# A minibinder for a YubB domain, mutation by mutation

A methionine in a surface loop is the most distinctive residue of this site, flanked by glycines and close to a phenylalanine and a tryptophan. It belongs to the target, a YubB ferredoxin-like domain-containing protein from Treponema primitia.

Target sequence: MPNWCESCLKAEGDRKDVDTFLSECFSANENKRKTLDFEKIIPLGEPGEDWYDQHRDNWGTKWNVSDCDIDDDGGPVTVWFETAWSPPIPILEALTKKYTALSFTLEYNEGGMGFRGVFESRQGEVIRDDSWEMTREDMVELGYLDVDADEDEEATGGN

Starting binder, 65 residues: MGYSPEEVRAFFAYLGAPEMKRLFSYYVKKKGYPPSLAVAQALQFDNFDSFEEFKRKFEEFKKSQ

Structure prediction before any mutation:
Amino acid sequence: MPNWCESCLKAEGDRKDVDTFLSECFSANENKRKTLDFEKIIPLGEPGEDWYDQHRDNWGTKWNVSDCDIDDDGGPVTVWFETAWSPPIPILEALTKKYTALSFTLEYNEGGMGFRGVFESRQGEVIRDDSWEMTREDMVELGYLDVDADEDEEATGGN
Amino acid sequence: MGYSPEEVRAFFAYLGAPEMKRLFSYYVKKKGYPPSLAVAQALQFDNFDSFEEFKRKFEEFKKSQ
């Protein structure tokens, strides 16, 4: 069972440019729900014997998007999704270069290894690419640490 | 919640895993990733099935040093 890196992608700009992104970078799954599709962004084709190295190097993660939810109110579109183990930073770099009329923000976190990060681009330029070790505050905020459970422990009783 | 890059590199060397060690060093040094993300990027399917397995074996390694 893989560890899941959770991501929130926001694409922002003129509606026509957002609509183009939605039409070009998404596929319909078996249930006819739209899903972000890395193959539409960086095509790798049929997996060969070195598929893992190819996916790691070109997508930043082992598999295509496994779970996807799109929130679209007619303004910025927000895409919630998961990737196996690691975030898809090369995908965001490719989107940045291709959709220069859009701004992108990717917020991601992974509780198993304890990392969090933010990628941000605007007008074809990466303006933020930060990742860090989760703090205790990050873990509480993201639901990896239960504040109520921590409050019930004796402060130094466990030494 | 951090990992020591020196200990992670030593662990990969102990495993006889030069590819993971090289990738880990690349991600830390060239991409500026925290060690946690660098491990996530460098792990290979054949060596570990989960981050929990990595963490368990890493702690065992550190205790054996």
């Amino acid at each position: 069972m893989p560890n899941w890196c959770e991501s929130c992608l926001k694409a922002e700009g003129d509606r026509k440019d957002v609509d183009t992104f939605l039409s070009e970078c998404f596929s319909a799954n078996e249930n006819k729900r739209k899903t972000l599709d890395f193959e539409k962004i960086i095509p790798l084709g049929e997996p060969g014997e070195d598929w893992y190295d190819q996916h790691r190097d070109n997508w930043g993660t082992k598999w295509n998007v496994s779970d996807c939810d799109i929130d679209d109110d007619g303004g910025p579109v927000t895409v919630w999704f998961e990737t196996a183990w690691s975030p898809p930073i090369p995908i965001l770099e490719a989107l940045t270069k291709k959709y220069t009329a859009l701004s992108f923000t990717l917020e991601y976190n992974e509780g198993g290894m304890g990392f969090r990060g933010v990628f941000e681009s605007r007008q074809g330029e990466v303006i933020r690419d930060d990742s860090w070790e989760m703090t205790r505050e990050d873990m509480v905020e993201l639901g990896y640490l239960d504040v109520d459970a921590d409050e019930d422990e004796e402060a130094t009783g466990g030494n | 919640m951090g990992y020591s890059p020196e200990e992670v590199r030593a662990f990969f060397a102990y495993l006889g895993a030069p590819e993971m060690k090289r990738l880990f060093s690349y991600y830390v040094k060239k991409k500026g990733y925290p060690p946690s993300l660098a491990v996530a990027q460098a792990l290979q399917f054949d060596n570990f099935d989960s981050f929990e397995e990595f963490k368990r074996k890493f702690e065992e390694f550190k205790k054996s040093q």

All structures and outcomes here come from computation, and none is measured. Each variant is built on the running best and compared with it. Mutations always refer to the binder.

## Q41M

Q41, in binder helix 3, hydrogen-bonds to the target's S86 and G60 backbone. What does methionine do here?

Computed binding goes down. M41 rests against the target's G60, S86 and P87 without either hydrogen bond, which suggests that this spot prefers a polar tip to extra nonpolar contact.

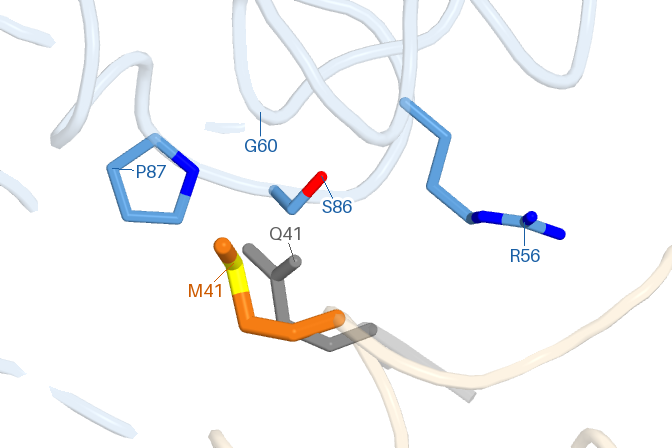
Q41M beside the target's R56, G60, S86 and P87, with the old side chain gray, the new one orange and target residues blue. Each close-up shows one of several predicted models, with close polar atoms joined by dashes; the text goes by what most predictions agree on, which may be fewer bonds.

## M1R and K55R

The binder's M1 grazes the target's E133, while K55, in helix 4, hydrogen-bonds to the backbone of target G112. How do two arginines fare?

The pair sends computed binding down. R55 keeps the hydrogen bond, and R1 only brushes the target's M139. These contacts explain little, and neither mutation can be singled out.

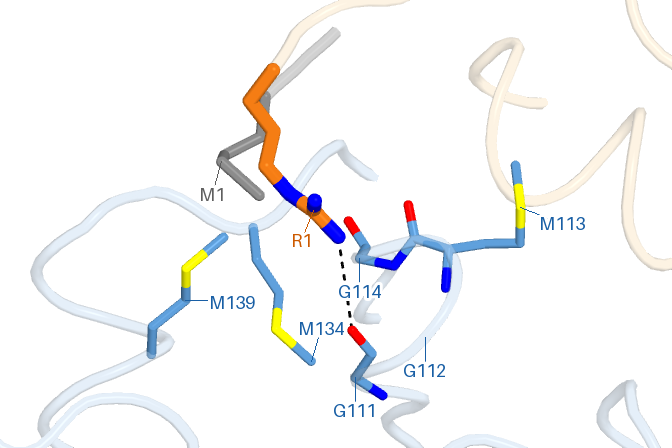
M1R with the target's G112, M113, M134 and M139.

## K55F

What if K55 trades its hydrogen bond to target G112 for an aromatic ring?

Computed binding goes down sharply. F55 lies against the target's G112 and M113, but cannot donate to the backbone carbonyl. Losing that bond probably matters, although the arginine variant suggests that keeping it is no guarantee.

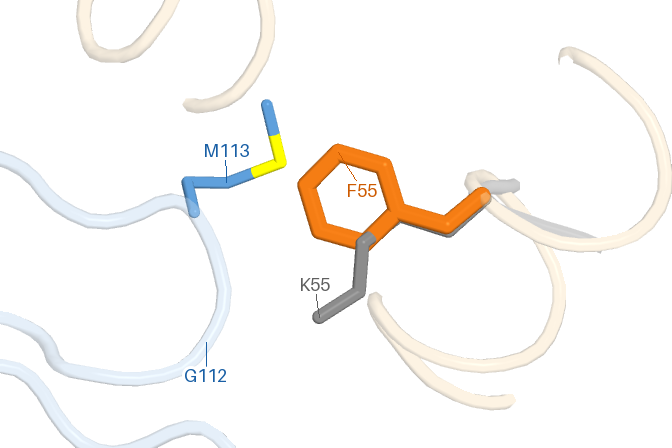
K55F next to the target's G112 and M113.

## M1G and D49S

The binder's M1 has only its faint contact with target E133, and loop residue D49 skims the target's M1 and W85. What follows from shrinking both?

Computed binding goes up, and both mutations enter the running best. G1 has no lasting target contact, and S49 skims the same residues as before. Removing a negative charge near an acidic target may help, but the contacts reveal no cause.

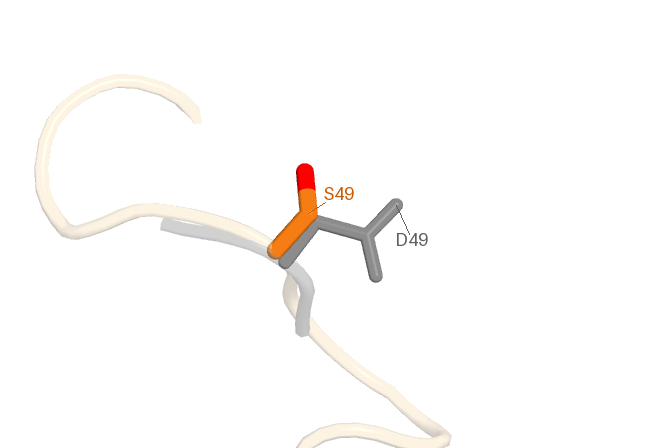
D49S, with no target residue near enough to draw.

## L23Y and A40M

L23, in binder helix 2, leans on the target's R56, and A40, in helix 3, sits against target F115. What happens when both grow?

Computed binding goes far down. The variant cannot be placed reliably on the target, so its contacts are unknown. Crowding is plausible, particularly where alanine fitted closely, but either mutation could be responsible.

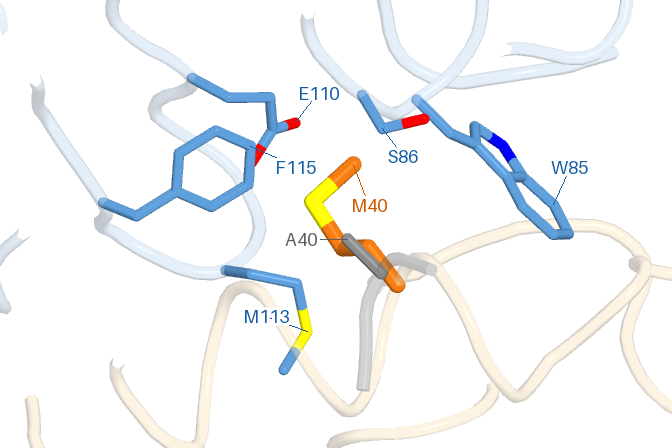
A40M, overlaid on the earlier design's pose, among the target's W85, S86, E110, M113 and F115.

## P34S

The binder's loop residue P34 lies along the target strand of S131, W132 and E133. How does serine compare?

Down goes computed binding, even though S34 adds a backbone hydrogen bond to target S131 and a hydrogen bond to E133. Proline's ring restricts the backbone, and that stiffness may be worth more than the new bonds.

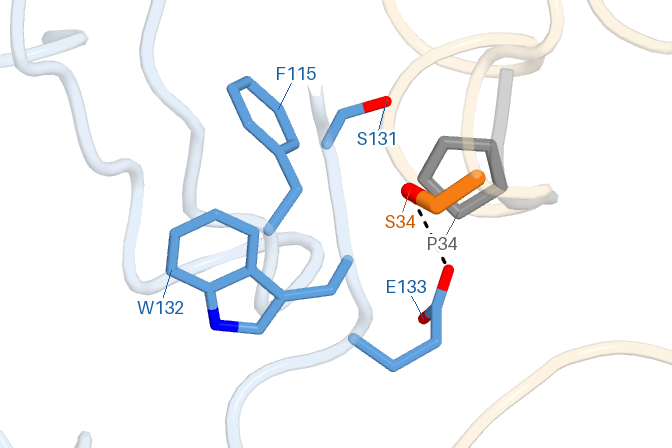
P34S beside the target's S131, W132 and E133.

## P34V and A40L

With P34 on that same strand and A40 against target F115, what do valine and leucine bring?

They take computed binding steeply down. V34 forms a backbone hydrogen bond to target S131, and L40 reaches the target's W85 and M113 as well as F115. However, binder L43 loses its backbone bond to target Y52, and other nearby contacts lapse. Leucine may wedge helix 3 outward, though the missing proline could also contribute.

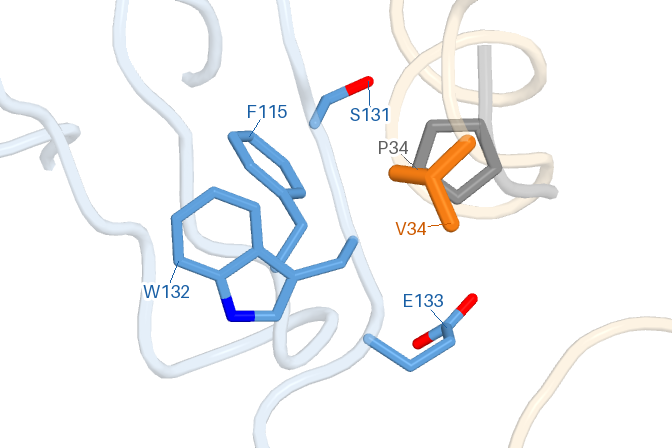
P34V with the target's F115, S131, W132 and E133.

## F45P

In the running best, the binder's loop residue F45 touches the target's Y52, K62 and W85. What is the effect of proline?

Computed binding goes up, and F45P is carried forward. In this model P45 touches only Y52, so added contact is not the explanation. Proline may instead hold the loop in a shape that suits the target.

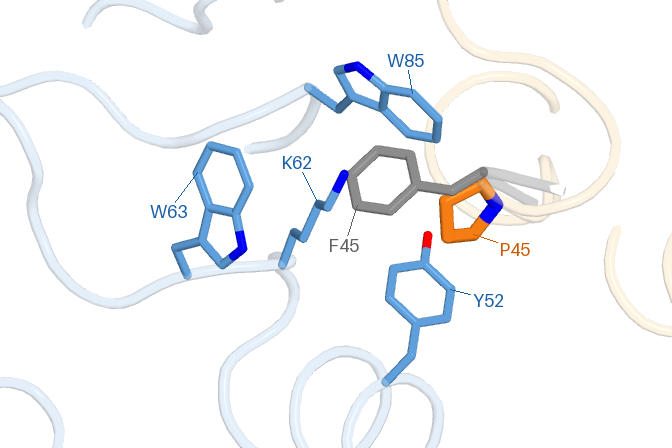
F45P near the target's Y52, K62, W63 and W85.

## E19R and P34S

E19, in binder helix 2, sits near the like-charged target D53, and P34 still lies on target residues S131 to E133. How does a charge reversal combine with serine?

Computed binding goes down. R19 forms a salt bridge with D53 but also approaches the target's positive R56, perhaps swapping one repulsion for another. S34 makes the same bonds as before. Since P34S is unfavorable alone, the effect of E19R remains open.

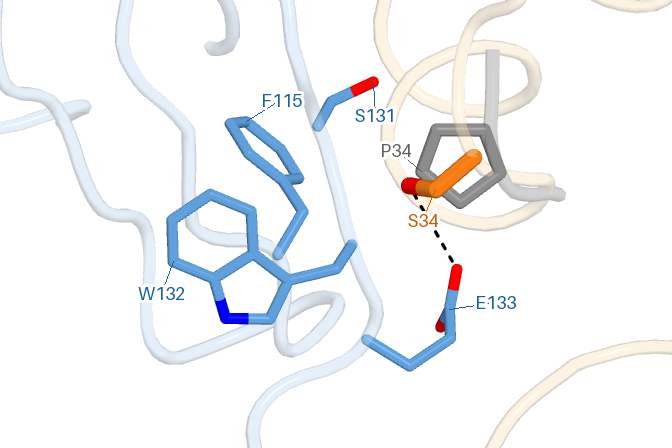
P34S against the target's S131, W132 and E133, with F115 nearby.

## F51I

F51, in binder helix 4, nestles among the target's N3, W85, E110, G112 and M113, with a backbone hydrogen bond to N3. What changes with isoleucine?

With this swap, computed binding goes down. I51 keeps the hydrogen bond and most neighbors but no longer reaches E110. A broad, flat ring probably fills this hollow better than a shorter, branched chain.

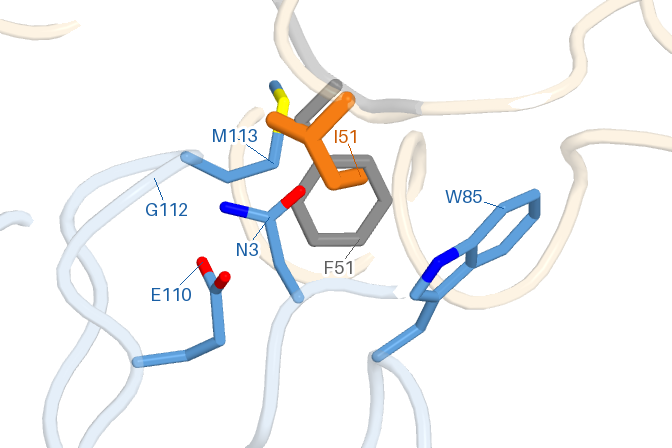
F51I among the target's N3, W85, E110, G112 and M113.

## Y14S and Y33L

Y14, in binder helix 1, makes no lasting target contact, and loop residue Y33 grazes the target's I89 and S131. What comes of replacing both tyrosines?

Computed binding goes down by a wide margin. S14 stays clear of the target, and L33 grazes only S131. Elsewhere, binder Y27 leaves target R56 and binder L37 leaves target P87. One or both tyrosines may support the binder's own shape.

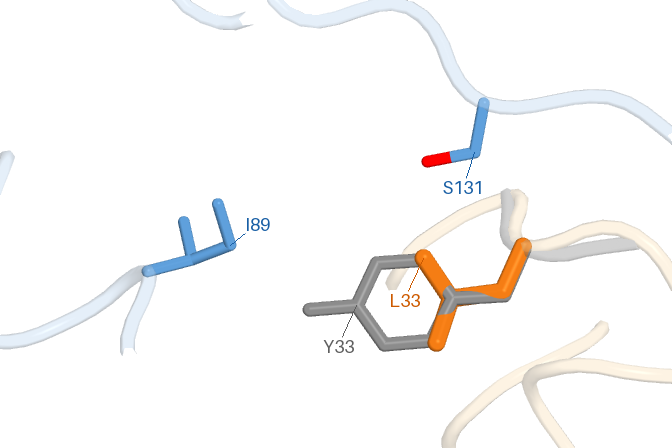
Y33L near the target's I89 and S131.

## Y27V and E52H

Y27, in binder helix 2, rests on and hydrogen-bonds to the target's R56, while E52, in helix 4, has no regular target partner. How do valine and histidine perform?

Here computed binding goes down heavily. Neither new residue holds a target contact, and binder Q41 loses its bond to target G60. Valine lacks tyrosine's reach and hydroxyl, a likely cost, although E52H may share the blame.

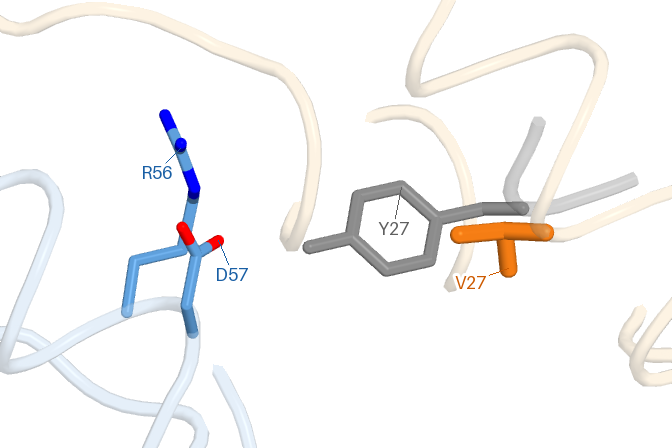
Y27V opposite the target's R56 and D57.

## L37V and L43V

L37, in binder helix 3, touches the target's P87 and F115. Loop residue L43 touches target W85 and hydrogen-bonds through its backbone to target Y52. What happens when both are shortened?

Computed binding goes a long way down. V37 keeps F115 but exchanges P87 for target S131, and V43 keeps W85 but loses the Y52 bond. New salt bridges elsewhere do not compensate. Leucine's reach and shape probably matter at one or both positions.

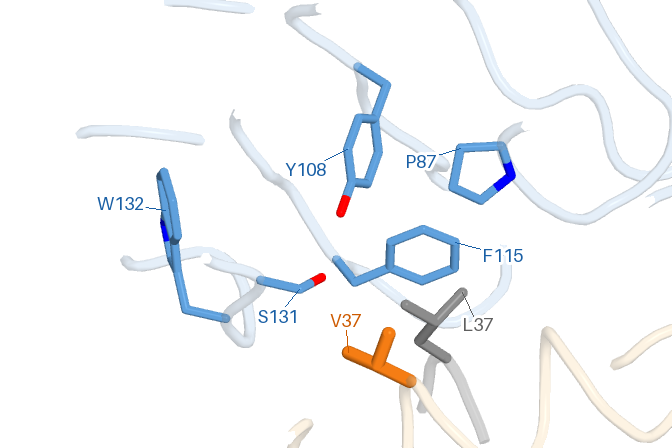
L37V amid the target's P87, Y108, F115, S131 and W132.

## S36N and L43I

S36, in binder helix 3, touches the target's M113 and F115 and hydrogen-bonds to E133 through both backbone and side chain. L43 holds target Y52 and W85. What do asparagine and isoleucine change?

The result is that computed binding goes down. I43 preserves leucine's contacts, while N36 gives up the E133 bonds for bonds to the backbone of target M113 and G114. Serine may be the better partner for the glutamate, but isoleucine's different branching could also matter.

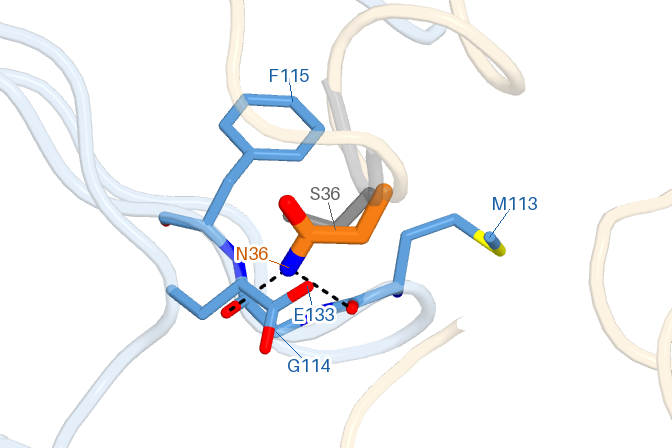
S36N with the target's M113, G114, F115 and E133.

## L23I

The binder's L23 leans on target R56. Does its isomer behave differently?

It does: computed binding goes down. I23 still touches R56, but binder Y27 loses its contact and hydrogen bond with that arginine. Branching nearer the backbone may disturb how helix 2 sits.

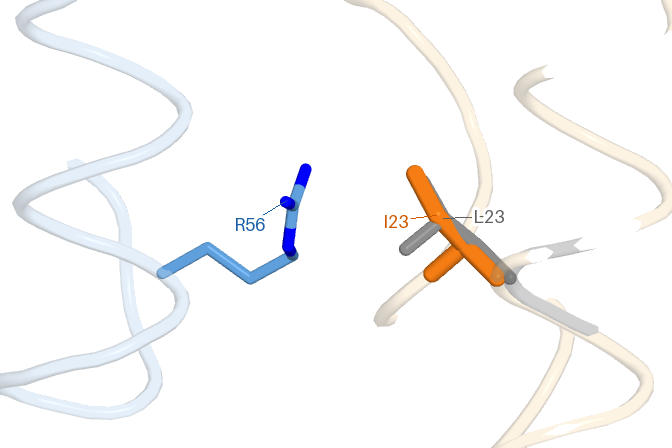
L23I beside the target's R56.

## A13E and Q44H

A13, in binder helix 1, has no steady target partner, and loop residue Q44 only brushes the target's Y52, D53 and R56 in the running best. What do glutamate and histidine do?

Computed binding goes up, and both mutations are kept. H44 settles against Y52, while E13 remains out of contact and binder Y27 stops resting on target R56. Ring-to-ring contact with Y52 is a plausible benefit, but no variant separates the mutations.

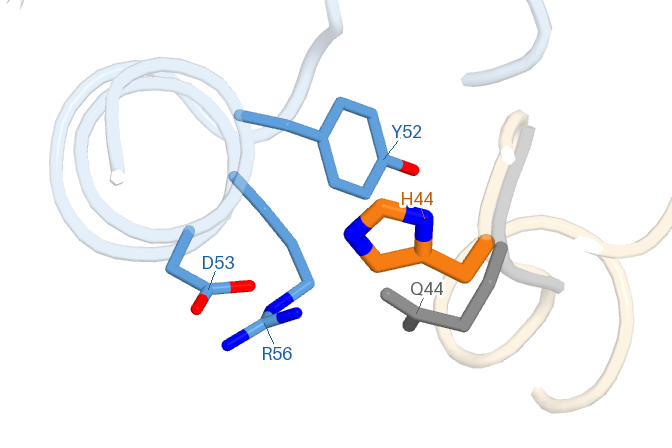
Q44H near the target's Y52, D53 and R56.

## The overall best design

Final binder: GGYSPEEVRAFFEYLGAPEMKRLFSYYVKKKGYPPSLAVAQALHPDNFSSFEEFKRKFEEFKKSQ

This design carries M1G, A13E, Q44H, F45P and D49S, and its computed binding is far above that of the start. Its modelled interface is confident, and here P45 reaches the target's K62 and W85 as well as Y52.

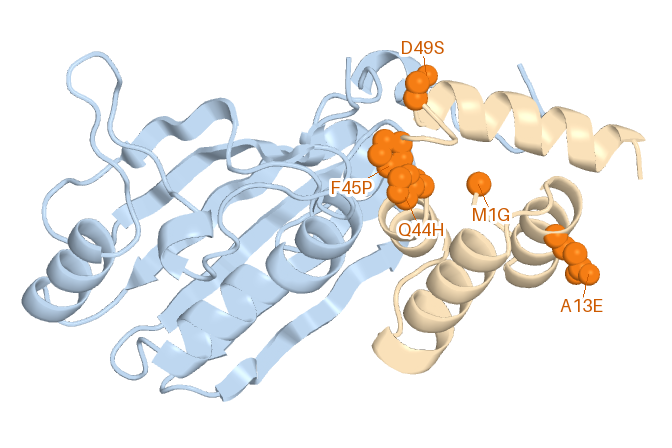
The final complex, with the target pale blue, the binder pale orange and side chains that differ from the start as orange spheres.

## What this target wants

The predictions favor a close nonpolar fit around the target's W85, P87, M113 and F115. In the binder, that means an aromatic ring at 51, leucines at 37 and 43, and probably a small residue at 40, with Y3, V39 and F54 also covering M113.

Around this center, they favor hydrogen bonds from binder S36 to target E133, Q41 to the G60 backbone, and K55 to the G112 backbone. Prolines suit binder positions 34 and 45, leucine at 23 suits target R56, and histidine at 44 appears to suit target Y52.

They disfavor replacing Q41 or K55 with nonpolar residues, and swapping the interface leucines for valine or isoleucine. Paired mutations also counsel against enlarging A40 or removing the binder's tyrosines at 14, 27 and 33. An extra hydrogen bond or salt bridge is no assurance of better predicted binding if the existing fit is disturbed.